Scientist: The target is a ZSWIM1/3 RNaseH-like domain-containing protein from Clupeocephala, possibly just one domain of it: MMRKKHFNCRDSQSVHTLLNGKHQEHVLFYQPYTSDQELMIVLQTPVMKSNMENYAKQLVFVDTTHCVNQYSFPLFTLVVRDDHGRGVPVAYAIVSNESQKTLETVLGIVCEHFPTSPRAFMVDKDFAEINALQKVFPESAILLCWYHVLQAVNRWLSKSESGVHGLSNTQKRNEIISFFGKLKACTSEEDFKATSAEFCQTFKQNPYWPHVV

The starting minibinder is: GLTAEEIRADSLTLVEALQIARRSDDPAYFLLFQLIVGLQEYALSQGSTVTARRLTRDDDGDLVAWVLTRDNETDDERIYRFTADGLESAEPA

In silico complex, binder last:
């Protein structure tokens, strides 16, 4: 999860309101859900279009939210950082499945509105999302969101295979996560080098490293 | 060491690197994966972008991670070399 998102979280919960409300004129693409086709909705307001034109040259974040109500359609939000570092949306896509083909279609629609391809996308660890972006934006680098990486690492550390699972090892897991955060916070290459050495030393002291208990 | 072209030629996505780490008995893959992600975040804070990463083994059979960055304004490239001991070198490409 990116820290301060500038979009309204209720937007992910308002699919039916958008379809029946004043935001219908901002629909860039609509494919109704039927027995033969997936739901696909792409939305962009004039403010989002302006955000895209002004702030989407370097890095675009792709965020996925699952609605927890009876409809449960994934919401994809494309987000950029404005001049003040705030996350602001540039497009929404609502889909009934997350297959690579579906994502290629909705990202293709959104792609038509980018003035130039972004240098990079920051994404979830999902292959369908990554592969669709590589096909639609072949010149853009694909970066993995560090927040989702931390979740994956923590999930692995919580498994019995890790040797540091369970409540008794919570502090050990937190130490590993904390050192990972220190790498992110480095302000110089010299600092990063020193911190990386310290991280490796700490990491090697954990039970899942072959020679450490 | 590897050139930028050699790193790009056999570059892994981060998800591929994570999958390799999950499937391997060698915890060095998880360690290097975390260093690569840490560099991604550090590079972004410094106005650069990671564009490629490659895993190799040195003459002793130990894992080495190579990471290529590109400065967002100048397009200048840098090559970072990691081992299980941390960042070993950072050089212009």
């Amino acid at each position: 999860m990116m820290r301060k998102k500038h979009f309204n979280c209720r937007d992910s919960q308002s699919v039916h309101t958008l379809l029946n409300g004043k935001h219908q004129e901002h629909v860039l693409f609509y494919q109704p859900y039927t027995s033969d086709q997936e739901l696909m909705i792409v939305l962009q307001t004039p403010v989002m279009k302006s955000n895209m034109e002004n702030y989407a040259k370097q890095l675009v974040f792709v965020d996925t939210t699952h609605c927890v109500n009876q409809y449960s359609f994934p919401l994809f939000t494309l987000v950029v950082r404005d001049d003040h570092g705030r996350g602001v949306p540039v497009a929404y896509a609502i889909v009934s499945n997350e297959s690579q083909k579906t994502l290629e279609t909705v990202l293709g629609i959104v792609c038509e509105h980018f003035p130039t391809s972004p240098r990079a996308f920051m994404v979830d660890k999902d292959f369908a999302e990554i592969n669709a972006l590589q096909k639609v934006f072949p010149e853009s680098a694909i970066l993995l969101c560090w927040y989702h990486v931390l979740q994956a690492v923590n999930r692995w550390l919580s498994k019995s295979e890790s040797g540091v699972h369970g409540l008794s090892n919570t502090q050990k897991r937190n130490e590993i996560i904390s050192f990972f955060g220190k790498l992110k916070a480095c302000t110089s290459e010299e600092d990063f080098k020193a911190t990386s050495a310290e991280f490796c030393q700490t990491f090697k002291q954990n039970p899942y490293w072959p020679h450490v208990v | 060491g590897l050139t930028a072209e050699e790193i790009r030629a056999d570059s892994l996505t981060l998800v591929e690197a994570l999958q390799i780490a999950r499937r391997s008995d060698d915890p060095a893959y998880f360690l290097l994966f975390q260093l690569i992600v840490g560099l991604q975040e550090y590079a972004l804070s410094q106005g650069s972008t990671v564009t490629a990463r490659r895993l190799t083994r040195d003459d002793d059979g130990d894992l080495v991670a190579w990471v290529l960055t590109r400065d967002n304004e100048t397009d200048d490239e840098r090559i970072y070399r990691f081992t299980a001991d941390g960042l070993e070198s950072a050089e212009p490409a």

Where do they meet?

Colleague: The binder's third helix lies along a largely hydrophobic target surface that includes W146, F180, F192 and F199, flanked by the binder's second helix, strands and loops. All structures and outcomes here are computed, with nothing measured in a lab.

Scientist: Do Y42D and T83G together push affinity up or down?

Colleague: Far down, in the prediction. Y42, on the third helix, rests against target C186, S188, E189 and F192 and hydrogen-bonds to E189's backbone, while loop residue T83 only grazes target C200. The mutant has no reliable pose. Trading a ring for an acid beside E189 is the likelier cause, though the swaps aren't separated.

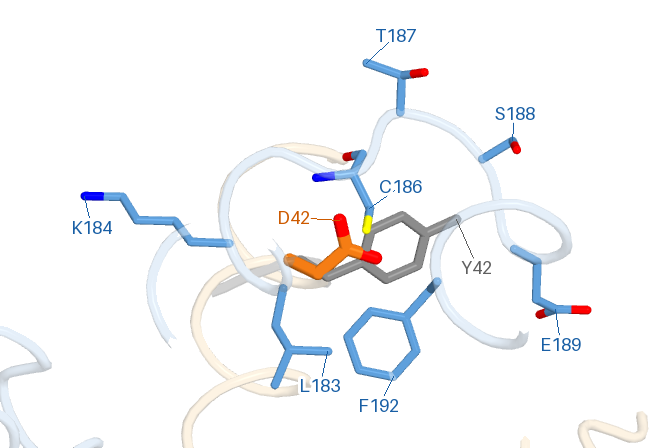
Y42D, overlaid on the earlier pose near target E189 and F192, with the old side chain gray, the new one orange and target residues blue. Here and below, any dashes link polar atoms that lie close in one sampled model; the description keeps to bonds found in a majority of the models.

Scientist: Do F30Y and L35R give better affinity than the starting design has?

Colleague: No, far poorer predicted affinity, again without a trustworthy pose. On the third helix, F30 meets target W156, and L35 sits against target S196, F199 and C200. Burying arginine's charge there is probably costly, but the tyrosine may contribute.

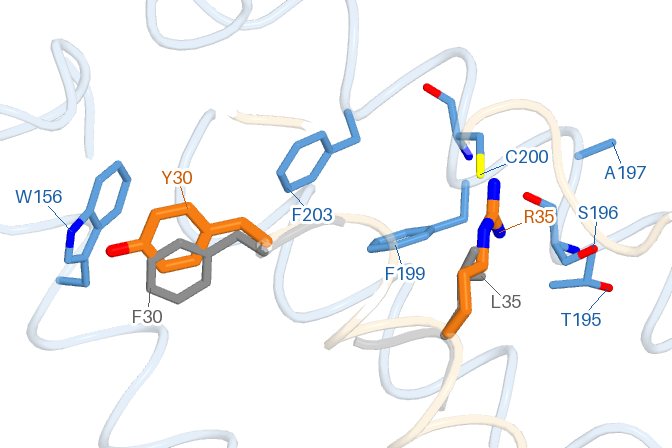
L35R and F30Y, overlaid on the earlier pose near target W156, F199 and C200.

Scientist: Would F30Y with N72I hurt binding?

Colleague: Yes, it's predicted to hurt. Y30 still meets target W156. In a binder loop, I72 keeps the contact with target Q58 and the backbone hydrogen bond to R119, and also leans on R119. Binder P27 loses target Y208, but the contacts don't single out either swap.

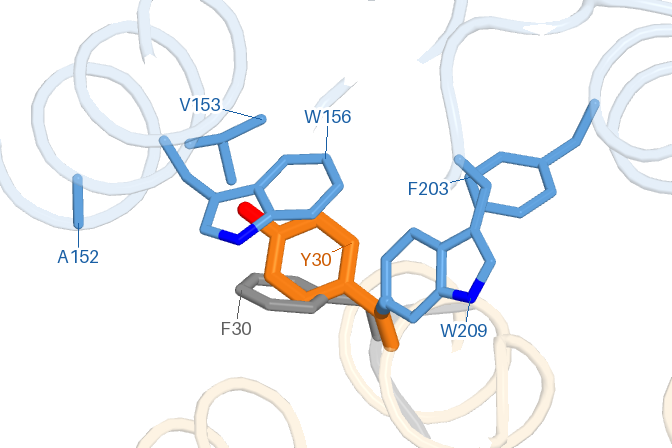
F30Y beside target W156 and F203.

Scientist: Which way does Q34M move affinity?

Colleague: Up, by the prediction, making this mutant the current lead. Q34 places a polar amide among target V153, F180 and F199. Methionine keeps those neighbours and reaches F203 too, so a flexible, nonpolar chain seems to suit this pocket better.

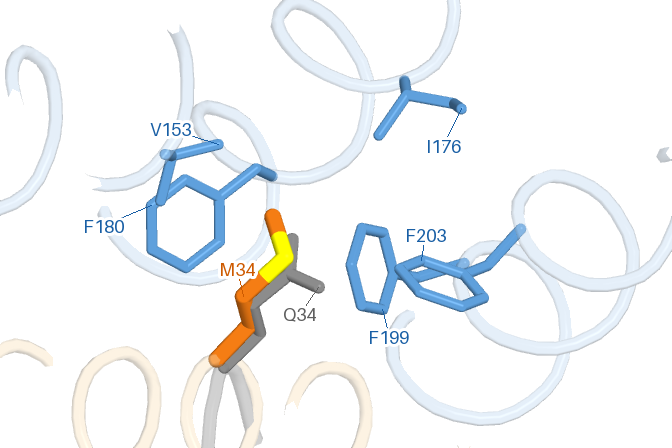
Q34M among target V153, F180, F199 and F203.

Scientist: Do F30M and L39F improve on the current lead?

Colleague: No, predicted affinity is about equal, so neither is kept. Position 30 holds on to target W156 and trades V153 for F203. Further along the helix, F39 meets target F192 just as leucine does, so the larger ring finds no extra partner.

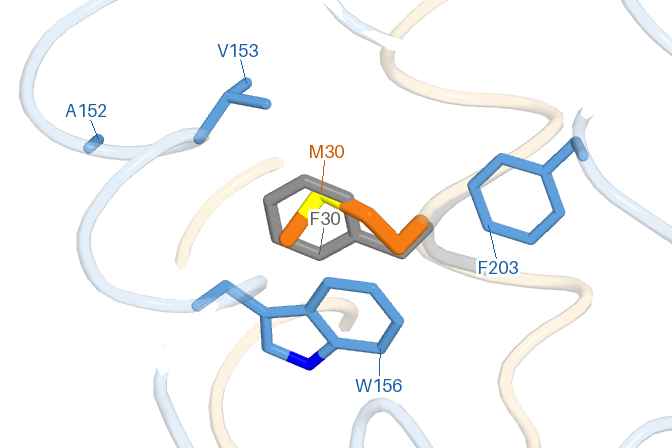
F30M near target V153, W156 and F203.

Scientist: Would M34L weaken binding?

Colleague: Yes, it's predicted to weaken it greatly. Leucine keeps target V153, F180 and F199 but misses F203, and binder A28 loses target W209. Glutamine misses F203 too, so reach may be only part of it. I suspect leucine's branched shape fits poorly where an unbranched chain can thread in.

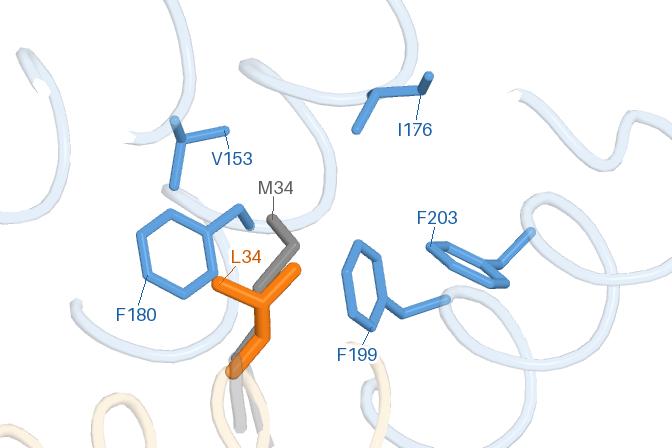
M34L among target V153, F180, F199 and F203.

Scientist: Does E41L send affinity up or down?

Colleague: Down, as modelled. Both side chains lie against target W146 and K184, though binder L14 loses target L143 in the mutant. With a lysine alongside, this spot on the third helix may prefer a polar tip.

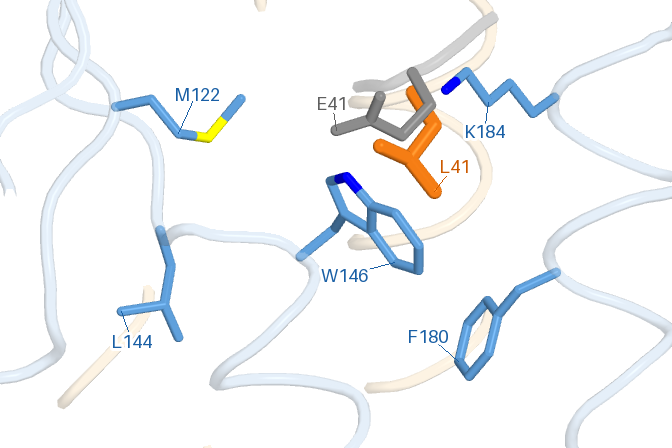
E41L beside target W146 and K184.

Scientist: Does A84T give better affinity than the current lead?

Colleague: No, about the same is expected, and alanine stays. Either loop residue touches target W209 and hydrogen-bonds to K204 through its own backbone, a bond that needs no particular side chain.

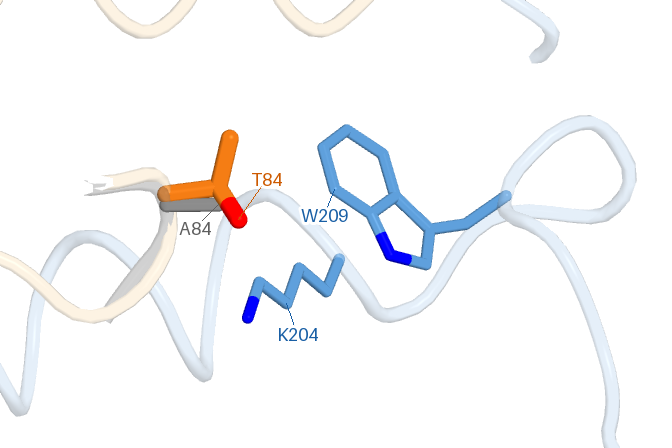
A84T near target K204 and W209.

Scientist: Would N72T and R78Y hurt?

Colleague: Yes, binding is predicted to suffer. T72 still touches target Q58 but lacks the hydrogen bond that N72 makes to it in the current lead. On the binder's third strand, R78 forms a salt bridge with target E189, whereas Y78 finds no lasting partner, and nearby Y80 loses E189 as well. Either set of polar losses could be responsible.

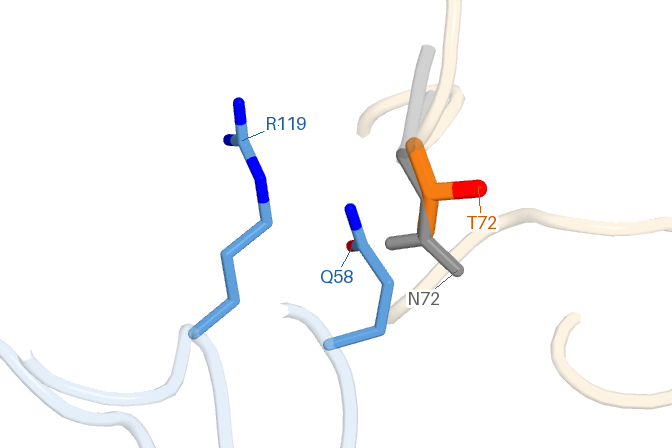
N72T near target Q58 and R119.

Scientist: What's your view of L18I, up or down?

Colleague: Neither, the prediction suggests, so it isn't kept. This second-helix residue shifts from target A152 to F127 and L144. Binder L14 gains contacts while V15 and F33 each give one up, which looks like an even trade.

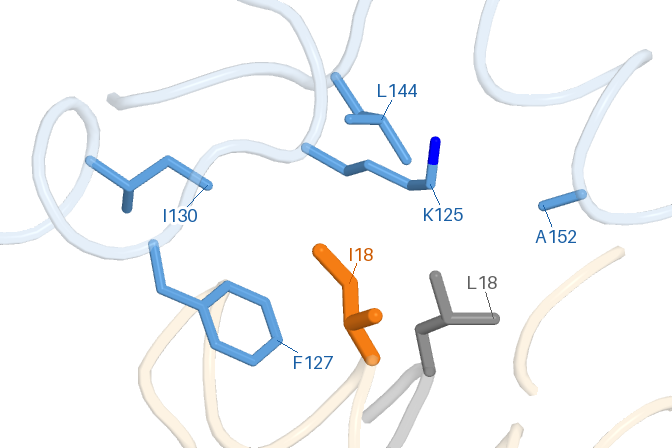
L18I near target F127, L144 and A152.

Scientist: Do V15A and E41Q beat the current lead?

Colleague: No, computed affinity is about level, and both are left behind. V15 touches target K125, F127, I130 and L144, while alanine retains only F127, seemingly at little cost. Q41 keeps target W146 and K184, hinting that polarity matters more than charge there.

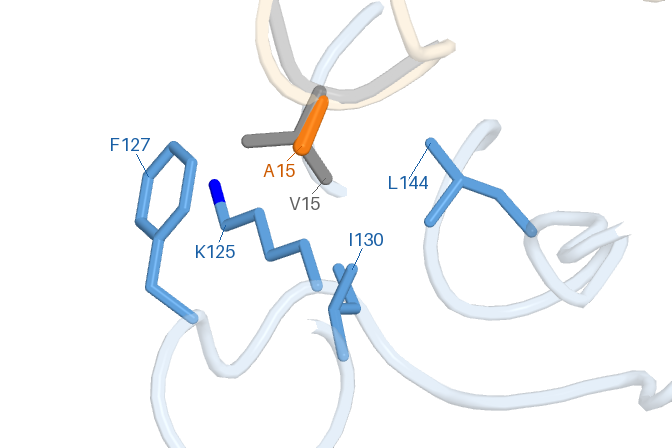
V15A near target K125, F127, I130 and L144.

Scientist: Would L14V with F30M harm binding?

Colleague: No, it's actually predicted to help, and this mutant becomes the current lead. On the second helix, V14 keeps leucine's partners, target L143 and L144. M30 again holds target W156 and exchanges V153 for F203. F30M brings no gain alongside L39F, but neither swap here appears alone, so the credit belongs to the pair.

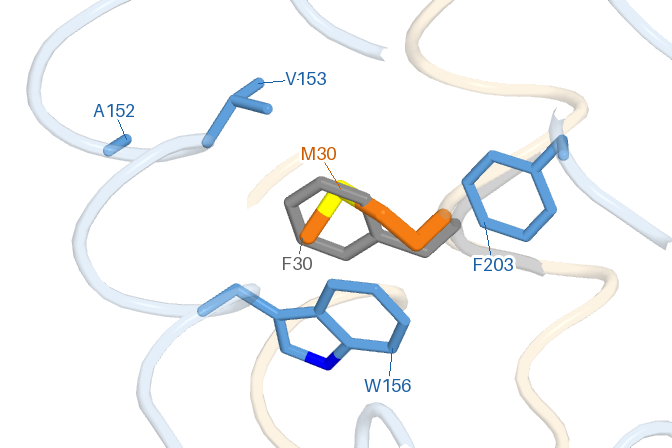
F30M beside target V153, W156 and F203.

Scientist: Do E41Q and A90S raise or lower affinity?

Colleague: Neither, by the prediction, so the current lead stands. Q41 again keeps target W146 and K184. On the fourth strand, S90 turns alanine's simple contact with target E189 into a hydrogen bond, but binder Y80 loses its own bond to E189, perhaps cancelling any benefit.

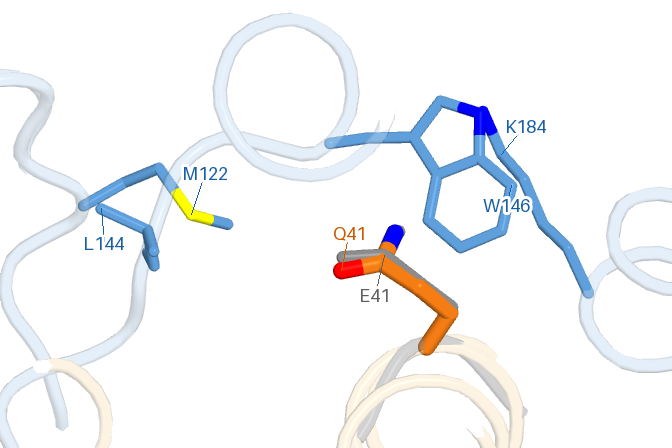
E41Q beside target W146 and K184.

Scientist: Is affinity any better with E16N and L44A?

Colleague: No, it's predicted to be poorer. Position 16 only brushes target F127 either way. L44, on the third helix, nestles against target L59 and L143, and alanine holds neither. Binder N72 also loses its hydrogen bonds to target Q58 and R119. The missing leucine is the more plausible cause, though it isn't isolated.

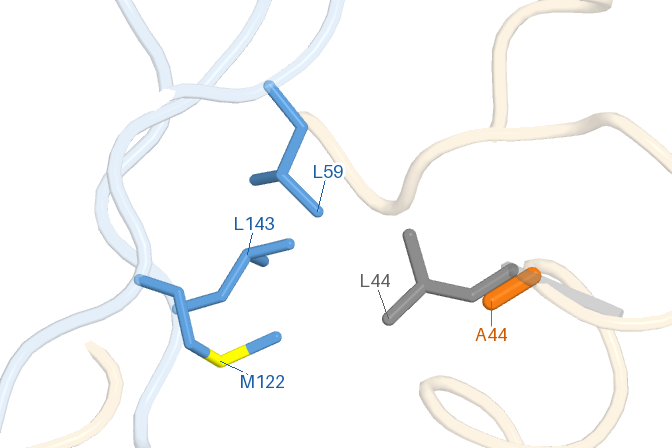
L44A near target L59 and L143.

Scientist: Would T49V hurt?

Colleague: No, probably no real effect on predicted binding, and it isn't kept. On the first strand, threonine skims target R119, A120 and A141. Valine settles against the two alanines, and binder Q46 gains a hydrogen bond to target T187's backbone. Why that brings no benefit is unclear.

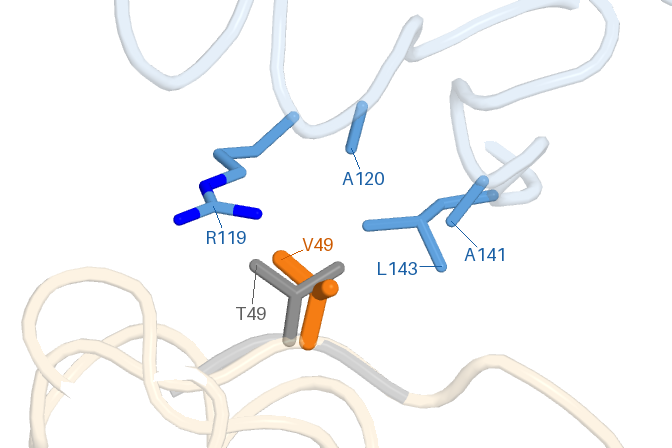
T49V near target R119, A120 and A141.

Scientist: Which design comes out best overall?

Colleague: The one carrying Q34M, L14V and F30M, with a confidently modelled interface and far better predicted binding than the start: GLTAEEIRADSLTVVEALQIARRSDDPAYMLLFMLIVGLQEYALSQGSTVTARRLTRDDDGDLVAWVLTRDNETDDERIYRFTADGLESAEPA

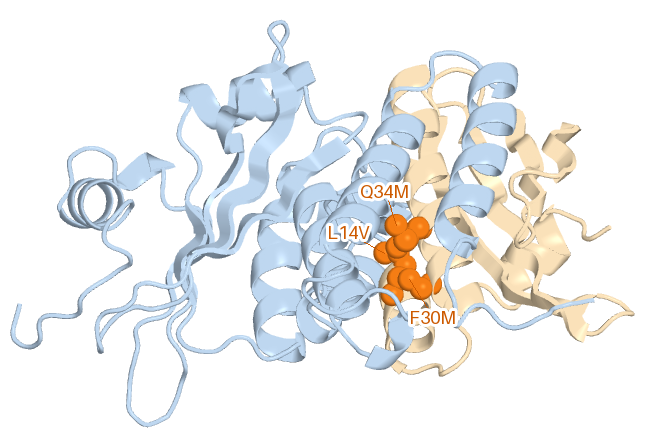
The final complex, with the target pale blue, the binder pale orange and the changed side chains as orange spheres.

Scientist: So what does this target want from a binder?

Colleague: The predictions favor a hydrophobic face on the third helix. The clearest preference is methionine at binder position 34, reaching target F203, over glutamine and especially leucine. Around it, L31, L35, V37 and L39 cover the target's aromatic surface, and M30 is favored together with V14.

Evidence from paired swaps suggests keeping the ring of Y42 by target F192, the bulk of L44 by target L59 and L143, and the polar links from N72 to target Q58 and R78 to target E189. Position 41 seems to want a polar side chain, glutamate or glutamine, while 15, 18, 49 and 84 tolerate modest changes.

The predictions argue against leucine at 34 or 41 and, less certainly, against a charge at 35, an acid at 42 or tyrosine at 30.